Designing an antibody against a Pseudomonas ABM domain-containing protein

The target is an ABM domain-containing protein from Pseudomonas: MLQKKVVGTLEVLISSIKDLSLESSILACLSRLRAARGCLEYRFTRSHEQPDLWILQSQWASEEDMENHMGCRDLTDLIQLLAKFSRALQFSTRNGGGANAL

The starting antibody Fv is: VH: EVQLVESGGGLVQPGGSLRLSCAASGFIFHRYAIHWVRQAPGKGLEWVASIFVLYGLASYADSVKGRFTISADTSKNTAYLQMNSLRAEDTAVYYCARSPFWKRGRPPNPGLGYWGQGTLVTVSS VL: DIQMTQSPSSLSASVGDRVTITCRASQSISNVVAWYQQKPGKAPKLLIYSYKILHSGVPSRFSGSRSGTDFTLTISSLQPEDFATYYCQQYYILINTFGQGTKVEIK

Predicted starting complex, target first:
Amino acid sequence: MLQKKVVGTLEVLISSIKDLSLESSILACLSRLRAARGCLEYRFTRSHEQPDLWILQSQWASEEDMENHMGCRDLTDLIQLLAKFSRALQFSTRNGGGANAL
Amino acid sequence: EVQLVESGGGLVQPGGSLRLSCAASGFIFHRYAIHWVRQAPGKGLEWVASIFVLYGLASYADSVKGRFTISADTSKNTAYLQMNSLRAEDTAVYYCARSPFWKRGRPPNPGLGYWGQGTLVTVSS
Amino acid sequence: DIQMTQSPSSLSASVGDRVTITCRASQSISNVVAWYQQKPGKAPKLLIYSYKILHSGVPSRFSGSRSGTDFTLTISSLQPEDFATYYCQQYYILINTFGQGTKVEIK
Repeated sequence: MLQKKVVGTLEVLISSIKDLSLESSILACLSRLRAARGCLEYRFTRSHEQPDLWILQSQWASEEDMENHMGCRDLTDLIQLLAKFSRALQFSTRNGGGANAL
Repeated sequence: EVQLVESGGGLVQPGGSLRLSCAASGFIFHRYAIHWVRQAPGKGLEWVASIFVLYGLASYADSVKGRFTISADTSKNTAYLQMNSLRAEDTAVYYCARSPFWKRGRPPNPGLGYWGQGTLVTVSS
Repeated sequence: DIQMTQSPSSLSASVGDRVTITCRASQSISNVVAWYQQKPGKAPKLLIYSYKILHSGVPSRFSGSRSGTDFTLTISSLQPEDFATYYCQQYYILINTFGQGTKVEIK
């Protein structure tokens, strides 16, 4: 079976208000998201160059798996959570060797 | 063919209200964000509000926060801008535009590729 | 705070000239910068997105580049149909910011 990997990136500019529980909530959401069909990896990192820039990166076995993820409840809940504490959000996607979002 | 048609503009007194409509056709409405961008006479473009229907997210420029509300009715493929407590500085042509939120393949993150013709709002005593 | 400062506010040029317009972001957090062309009485048209990618149907004389927080639109050889006002934009899910505009006039 031939499959084409896809990388999804969600970049988040966190507001100046710091909520200590936000990171824990993100990690709990990632545990649920990692169980999704075709999810190969889901990571949360902070940019050391821009401390208010948080990065959520996912890797999927196929474009179809990524499309199903974009409409799922667990992602919707995560995005709604992040929007409460963020100045900006941006999605990007690429094939495994595709263009960088940032 | 993609079309966005604004309506609902007109003359209104300061403190009044108007509701603008952006009727959309030729695309799957909930897969796109709808944006309102205004342009005062002889001035530049100013972003007003956006709605990402898929995620239930609405956002506003500081200049209109608390006075304007963006909404969408997916059964009518229409976005709305409810404008309350209008001021003279809200006088502008109001455009609606769309951007993809997510699209299979490329290009990633296109800007505002499709715009309506605009509707004029005049706030004057 | 996310703001775009566009320069110059206007310029005069002749057909065939190279024209350069710059936008500086108060914070540079991504490549999501677009450029628009607007003619009087018309809605804006998308020229460039993701700071360097030409929108479908846009002539190759238009190009975009980035250096740090500075974003540049270049018209390599100005044509008669290019006399217009140009805007930059940062476009995020929660916030959008336009530059003030640059009017390109015939000399």

Every structure and outcome here comes from computation, not from an assay. H: and L: mark the antibody's heavy and light chains, each numbered sequentially, and unprefixed residues are the target's.

True or false: H:Y55L would cost the starting design some of its predicted binding. True, binding is predicted to fall. In CDR-H2, H:Y55 rests against the helical residues T76 and I79 and hydrogen-bonds to the backbone of M70. Leucine keeps I79 and a backbone hydrogen bond to Q80, but loses T76 and has no polar group to offer M70. The site seems to suit a large ring that can also donate a hydrogen bond. The starting design remains the parent, the best design so far.

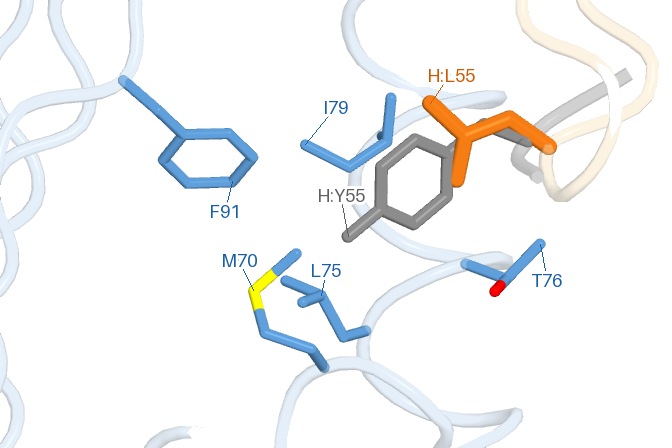
H:Y55L beside M70, T76 and I79, with the old side chain gray, the new one orange and target residues blue. Each close-up shows one of several predicted models, with close polar atoms joined by dashes; the text counts only contacts that most of the models share.

If we introduced H:L54F/H:Y55A/H:R104H/L:I95T, should we expect the binder to improve? No, expect a large decline. H:F54 gains packing on M70, but H:A55 only grazes the helix that tyrosine covered. In CDR-H3, H:H104 trades arginine's salt bridge with E67 for a hydrogen bond to T93, and nearby H:W102 loses its packing on M66, E67 and T93. L:95 is marginal either way. Both heavy-chain loops seem to suffer, though no single change can be blamed.

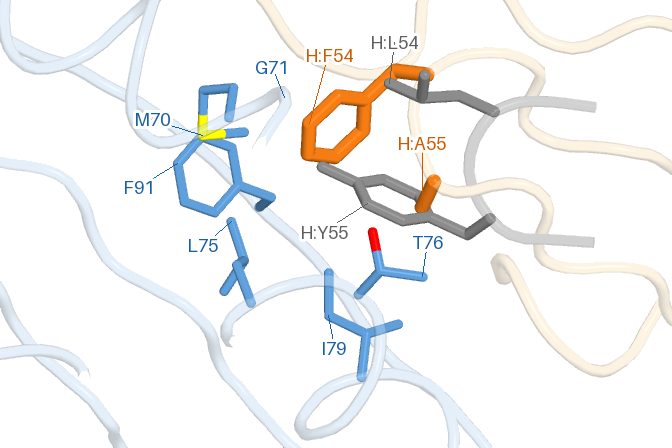
H:Y55A and H:L54F near M70, G71, T76 and I79.

Would H:W102E/L:N31Q/L:Y91K/L:L94Y be predicted to bind less well than the parent? Yes, much weaker binding is predicted. H:W102 spreads over M66, E67, M70 and T93, whereas glutamate reaches only F91 and T93, hydrogen-bonding to the latter. Putting a negative charge near methionines and E67 is a plausible cause. L:Y94 keeps most of leucine's packing and hydrogen-bonds to S86, while L:31 and L:91 have little or no contact before or after.

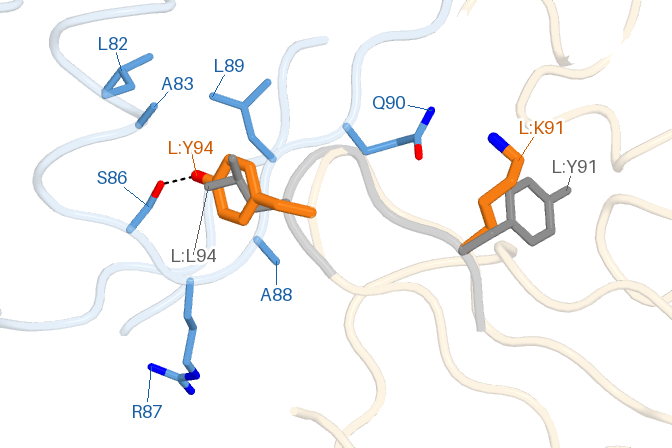
L:L94Y and L:Y91K alongside A83 and the stretch from S86 to Q90.

Should H:Y55I/H:L57Q/H:F101D/L:I29S go into an affinity-maturation round? No, it is predicted to undermine binding severely. In the parent, H:Y55 covers T76 and I79, H:L57 meets A83, H:F101 meets M70 and L:I29 meets L13. The variant shrinks the first and makes the others polar, probably removing too much hydrophobic contact at once. It cannot be placed reliably on the target, so its new contacts are unknown.

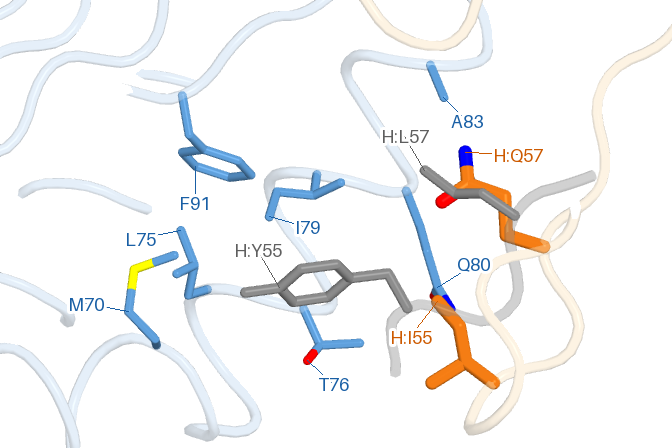
H:Y55I and H:L57Q laid onto the parent's pose, near M70, I79, Q80 and A83.

In what direction, if any, would H:L57F/L:Q27E/L:S28R/L:N31P move computed binding? Downward, by prediction. In CDR-L1, L:E27 turns a hydrogen bond with R87 into a salt bridge, and L:R28 forms another with E49. H:F57 shifts from A83 to I79, and L:P31 makes no lasting contact. These contacts do not explain the decline, although exposed salt bridges often yield little, and proline may strain a loop.

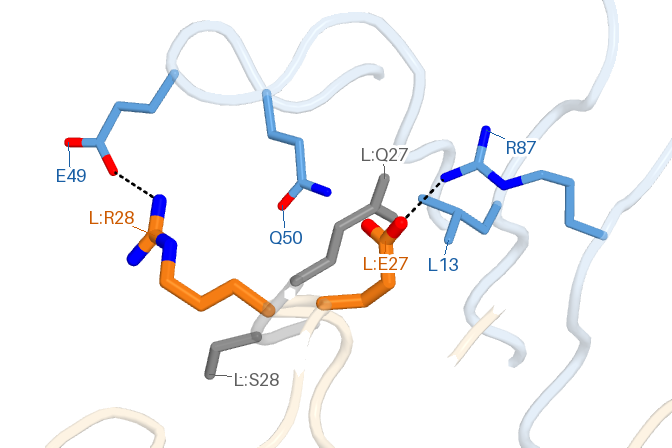
L:Q27E and L:S28R with L13, E49, Q50 and R87.

True or false: H:L54V/L:Q27L/L:I29N/L:L94M would cost the binder some of its modelled binding. False, predicted binding is retained. L:L27 gives up the hydrogen bond to R87 but takes over the packing on L13 that L:N29 abandons. In CDR-L3, L:M94 keeps A83 and L89 while losing the residues between them, and H:V54 stays peripheral. A83 and L89 may be the partners that matter most at L:94. With no gain, the parent stays.

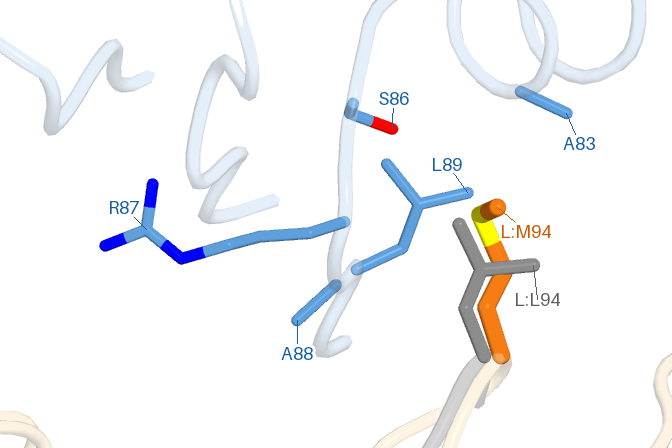
L:L94M facing A83, S86, R87, A88 and L89.

If we introduced L:N31S, should we expect the binder to improve? No, expect no meaningful change. Neither asparagine nor serine makes lasting contact with the target from this CDR-L1 position, so exchanging these small polar residues presumably leaves the interface alone. The change is not kept.

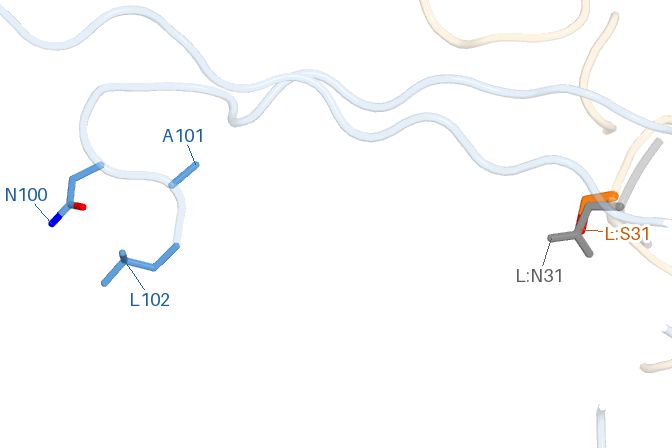
L:N31S with the target's N100, A101 and L102.

Would H:Y55W be expected to bind less well than the parent? No, better binding is predicted. Tryptophan keeps tyrosine's contacts, including the hydrogen bond to the M70 backbone, and adds packing on M70 itself. Next door, H:L54 settles against G71, although H:R104 loses packing on E67. The indole ring probably succeeds by offering more surface while still supplying a hydrogen-bond donor, which leucine lacked. This variant becomes the parent.

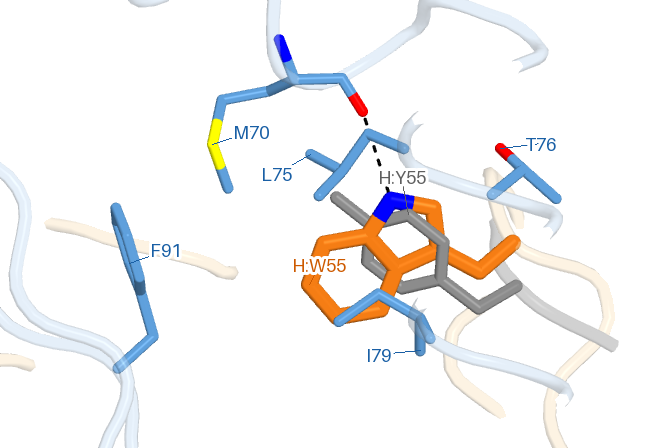
H:Y55W among M70, L75, T76 and I79.

Should L:Y92N go into the maturation round? It is optional, since predicted binding seems unaffected. In CDR-L3, L:Y92 lies against A88 and Q90 on a target strand. Asparagine meets A88 and L89 instead, and the backbone of L:Y91 gains a hydrogen bond to Q90. The ring appears dispensable here, but the parent is unchanged.

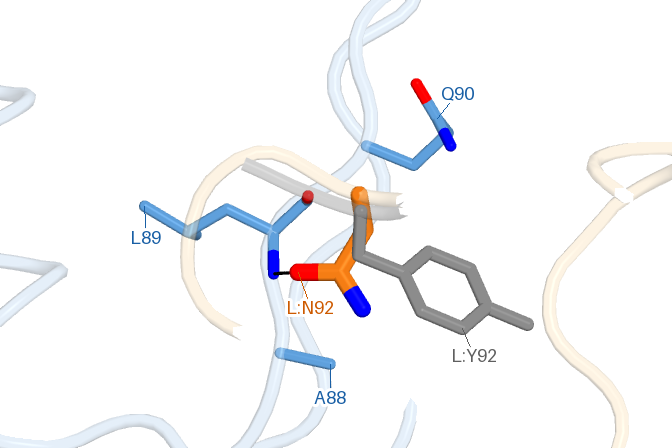
L:Y92N next to A88, L89 and Q90.

In what direction, if any, would H:W102Y move predicted binding? In neither, as modelled binding stays put. In this parent the tryptophan contacts E67, M70 and F91, and tyrosine contacts M66, E67, M70 and T93. Either ring covers E67 and M70, which glutamate did not, suggesting that an aromatic face matters more than its exact shape. Tryptophan stays.

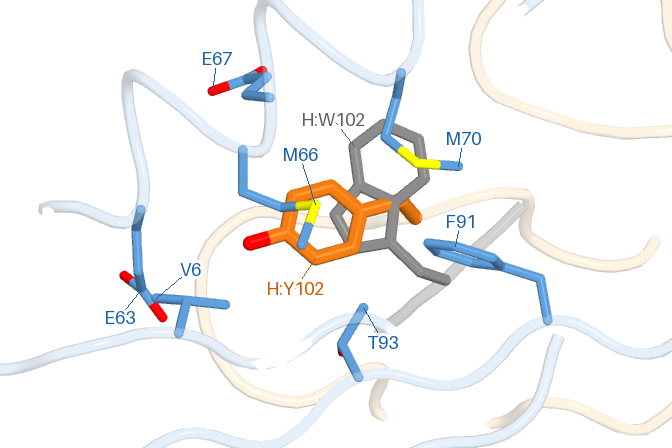
H:W102Y near M66, E67, M70, F91 and T93.

True or false: H:G56L/H:L57V/L:Y92H/L:L94V would cost the binder some of its computed binding. True, a loss is predicted. H:V57 moves from A83 to Q80, and H:L56 only brushes Q80, as glycine did. L:H92 loses Q90, and L:V94 loses S86 and R87. Similar light-chain losses were tolerated earlier, so suspicion falls on CDR-H2, where replacing glycine may also restrict the backbone. The changes are not tested separately, so this remains an inference.

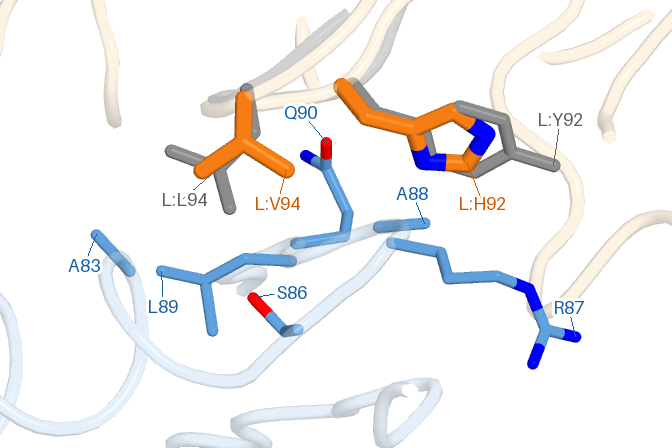
L:L94V and L:Y92H beside A83 and residues S86 to Q90.

If we introduced H:N109H, should we expect the binder to improve? No, about the same binding is expected. In this parent, H:N109 in CDR-H3 hydrogen-bonds to the backbone of F91, while histidine holds no lasting contact. That bond evidently contributes little, perhaps because water can replace it. The change is set aside.

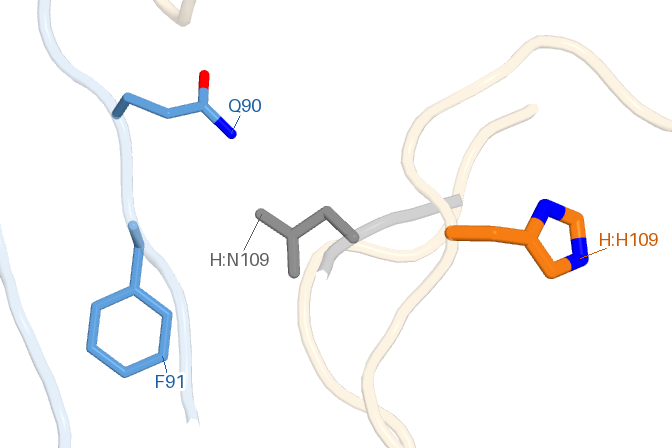
H:N109H near Q90 and F91.

Would H:R104F/H:P110Y/L:V32R/L:Y92N be predicted to bind less well than the parent? No, stronger binding is predicted. H:F104 gives up arginine's salt bridge, with E63 in this parent, to pack across V6, E63, M66 and T93. In CDR-L1, L:R32 keeps valine's packing on Q90 and adds hydrogen bonds to Q90 and the F91 backbone. Elsewhere, H:W55 reaches L75 and the H:K103 backbone bonds to T93.

H:110 has no lasting contact before or after, and L:Y92N was neutral alone. The broader hydrophobic contact at H:104 and the longer polar reach at L:32 are therefore the likeliest contributors, though neither is isolated. All four changes pass into the new parent.

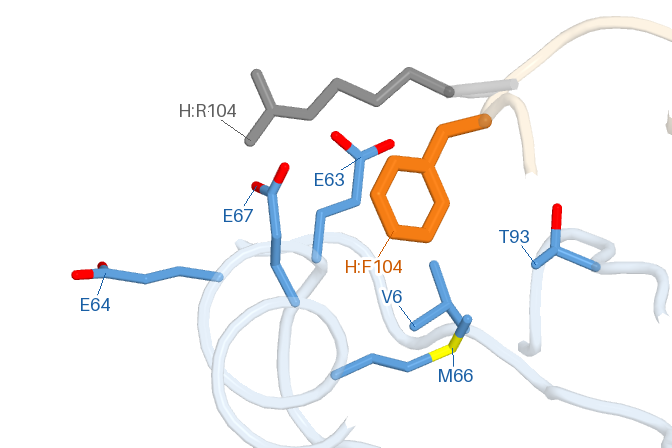
H:R104F among V6, E63, M66 and T93.

Should H:L54I go into the maturation round? It is optional, with no real effect on binding predicted. Isoleucine lies against M70 and G71 just as leucine does, so these similarly sized side chains seem interchangeable. H:F101 gains packing on M70 and H:W102 a hydrogen bond to E67, without evident benefit. Leucine stays.

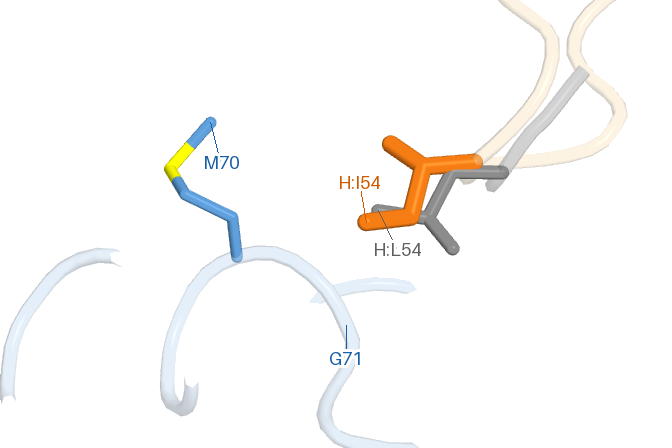
H:L54I beside M70 and G71.

In what direction, if any, would H:L54I/H:F101Y/H:F104S/L:I93V move modelled binding? The prediction is downward. Serine at H:104 merely skims E63 and T93, vacating the patch that phenylalanine covered. L:V93 keeps its backbone pairing with L89 but loses packing on Q90, and H:Y101 loses a faint contact with F91. Since H:L54I was neutral alone, the missing H:104 ring is the leading suspect, though the other two changes may contribute.

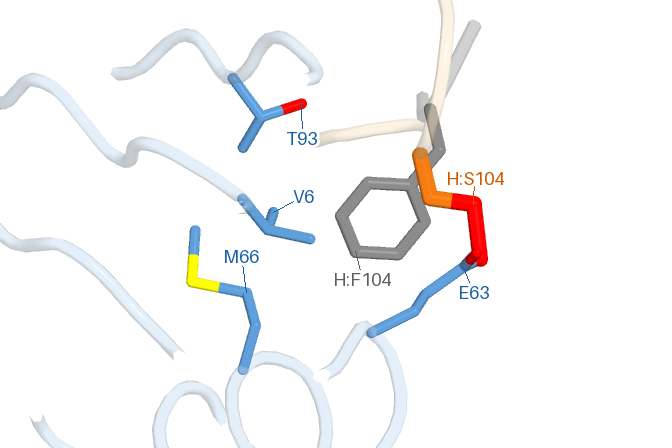
H:F104S with V6, E63, M66 and T93.

True or false: H:L54P would cost the binder some of its computed binding. True, weaker binding is predicted. Leucine's packing on M70 and G71 gives way to glancing contact with M70 and T76. Valine also made little contact here, in an earlier variant that held level, so proline's rigid backbone may be part of the problem, particularly right beside H:W55. The parent stays.

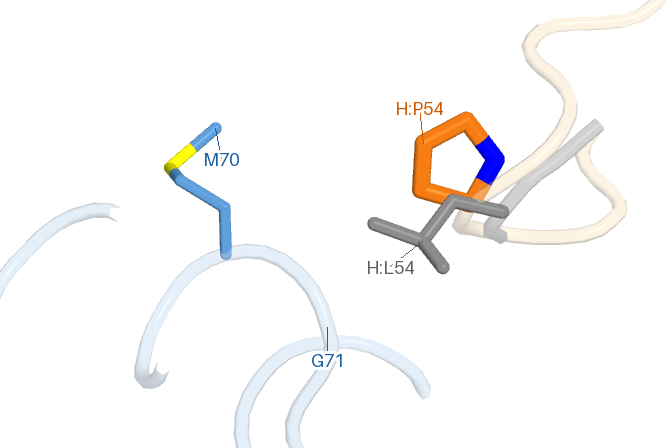
H:L54P next to M70 and G71.

If we introduced H:W55L/H:K103L/H:N109Q/L:R32F, should we expect the binder to improve? No, expect a steep decline. No reliable pose emerges, so only the parent's contacts can guide us. Leucine at H:55 removes the ring spanning M70, L75, T76 and I79, and it already fared worse than tyrosine. Phenylalanine at L:32 cannot reproduce arginine's hydrogen bonds to Q90 and F91. These look costlier than the changes at H:103, which binds through its backbone, and H:109, which hardly reaches the target.

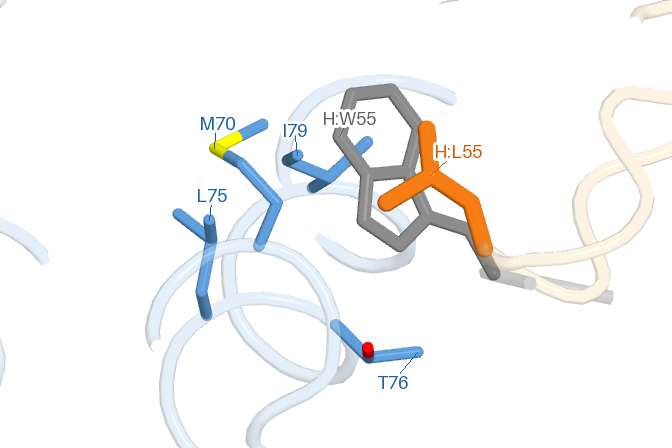
H:W55L with M70, L75, T76 and I79.

The best design overall carries H:Y55W/H:R104F/H:P110Y/L:V32R/L:Y92N. Its interface is modelled with confidence, and it is predicted to bind far better than the start.

Its sequence is: VH: EVQLVESGGGLVQPGGSLRLSCAASGFIFHRYAIHWVRQAPGKGLEWVASIFVLWGLASYADSVKGRFTISADTSKNTAYLQMNSLRAEDTAVYYCARSPFWKFGRPPNYGLGYWGQGTLVTVSS VL: DIQMTQSPSSLSASVGDRVTITCRASQSISNRVAWYQQKPGKAPKLLIYSYKILHSGVPSRFSGSRSGTDFTLTISSLQPEDFATYYCQQYNILINTFGQGTKVEIK

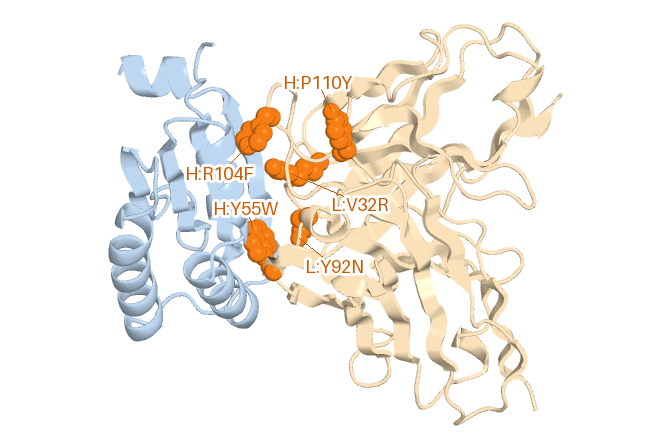
The final complex, with the target pale blue, the binder pale orange and side chains that differ from the start as orange spheres.

The predictions favor a binder that lays aromatic rings on the target's helices and hydrogen-bonds along its R87–T93 strand. The clearest preference is at H:55, for a large ring with a hydrogen-bond donor, best tryptophan, covering M70, L75, T76 and I79. H:102 accepts tryptophan or tyrosine over E67 and M70, and H:54 accepts leucine or isoleucine. With less certainty, H:104 favors phenylalanine over V6, E63, M66 and T93, and L:32 favors arginine reaching Q90 and F91. L:I93 pairs with the L89 backbone, while leucine at L:94, or possibly methionine, supplies hydrophobic contact with A83 and L89.

The predictions argue against aliphatic residues at H:55 and proline at H:54. On the weaker evidence of combined changes, they also discourage glutamate at H:102, serine or histidine at H:104, and replacing H:G56 or H:L57. L:31, L:92 and H:109 allow some variation, and extra salt bridges from CDR-L1 bring no evident reward.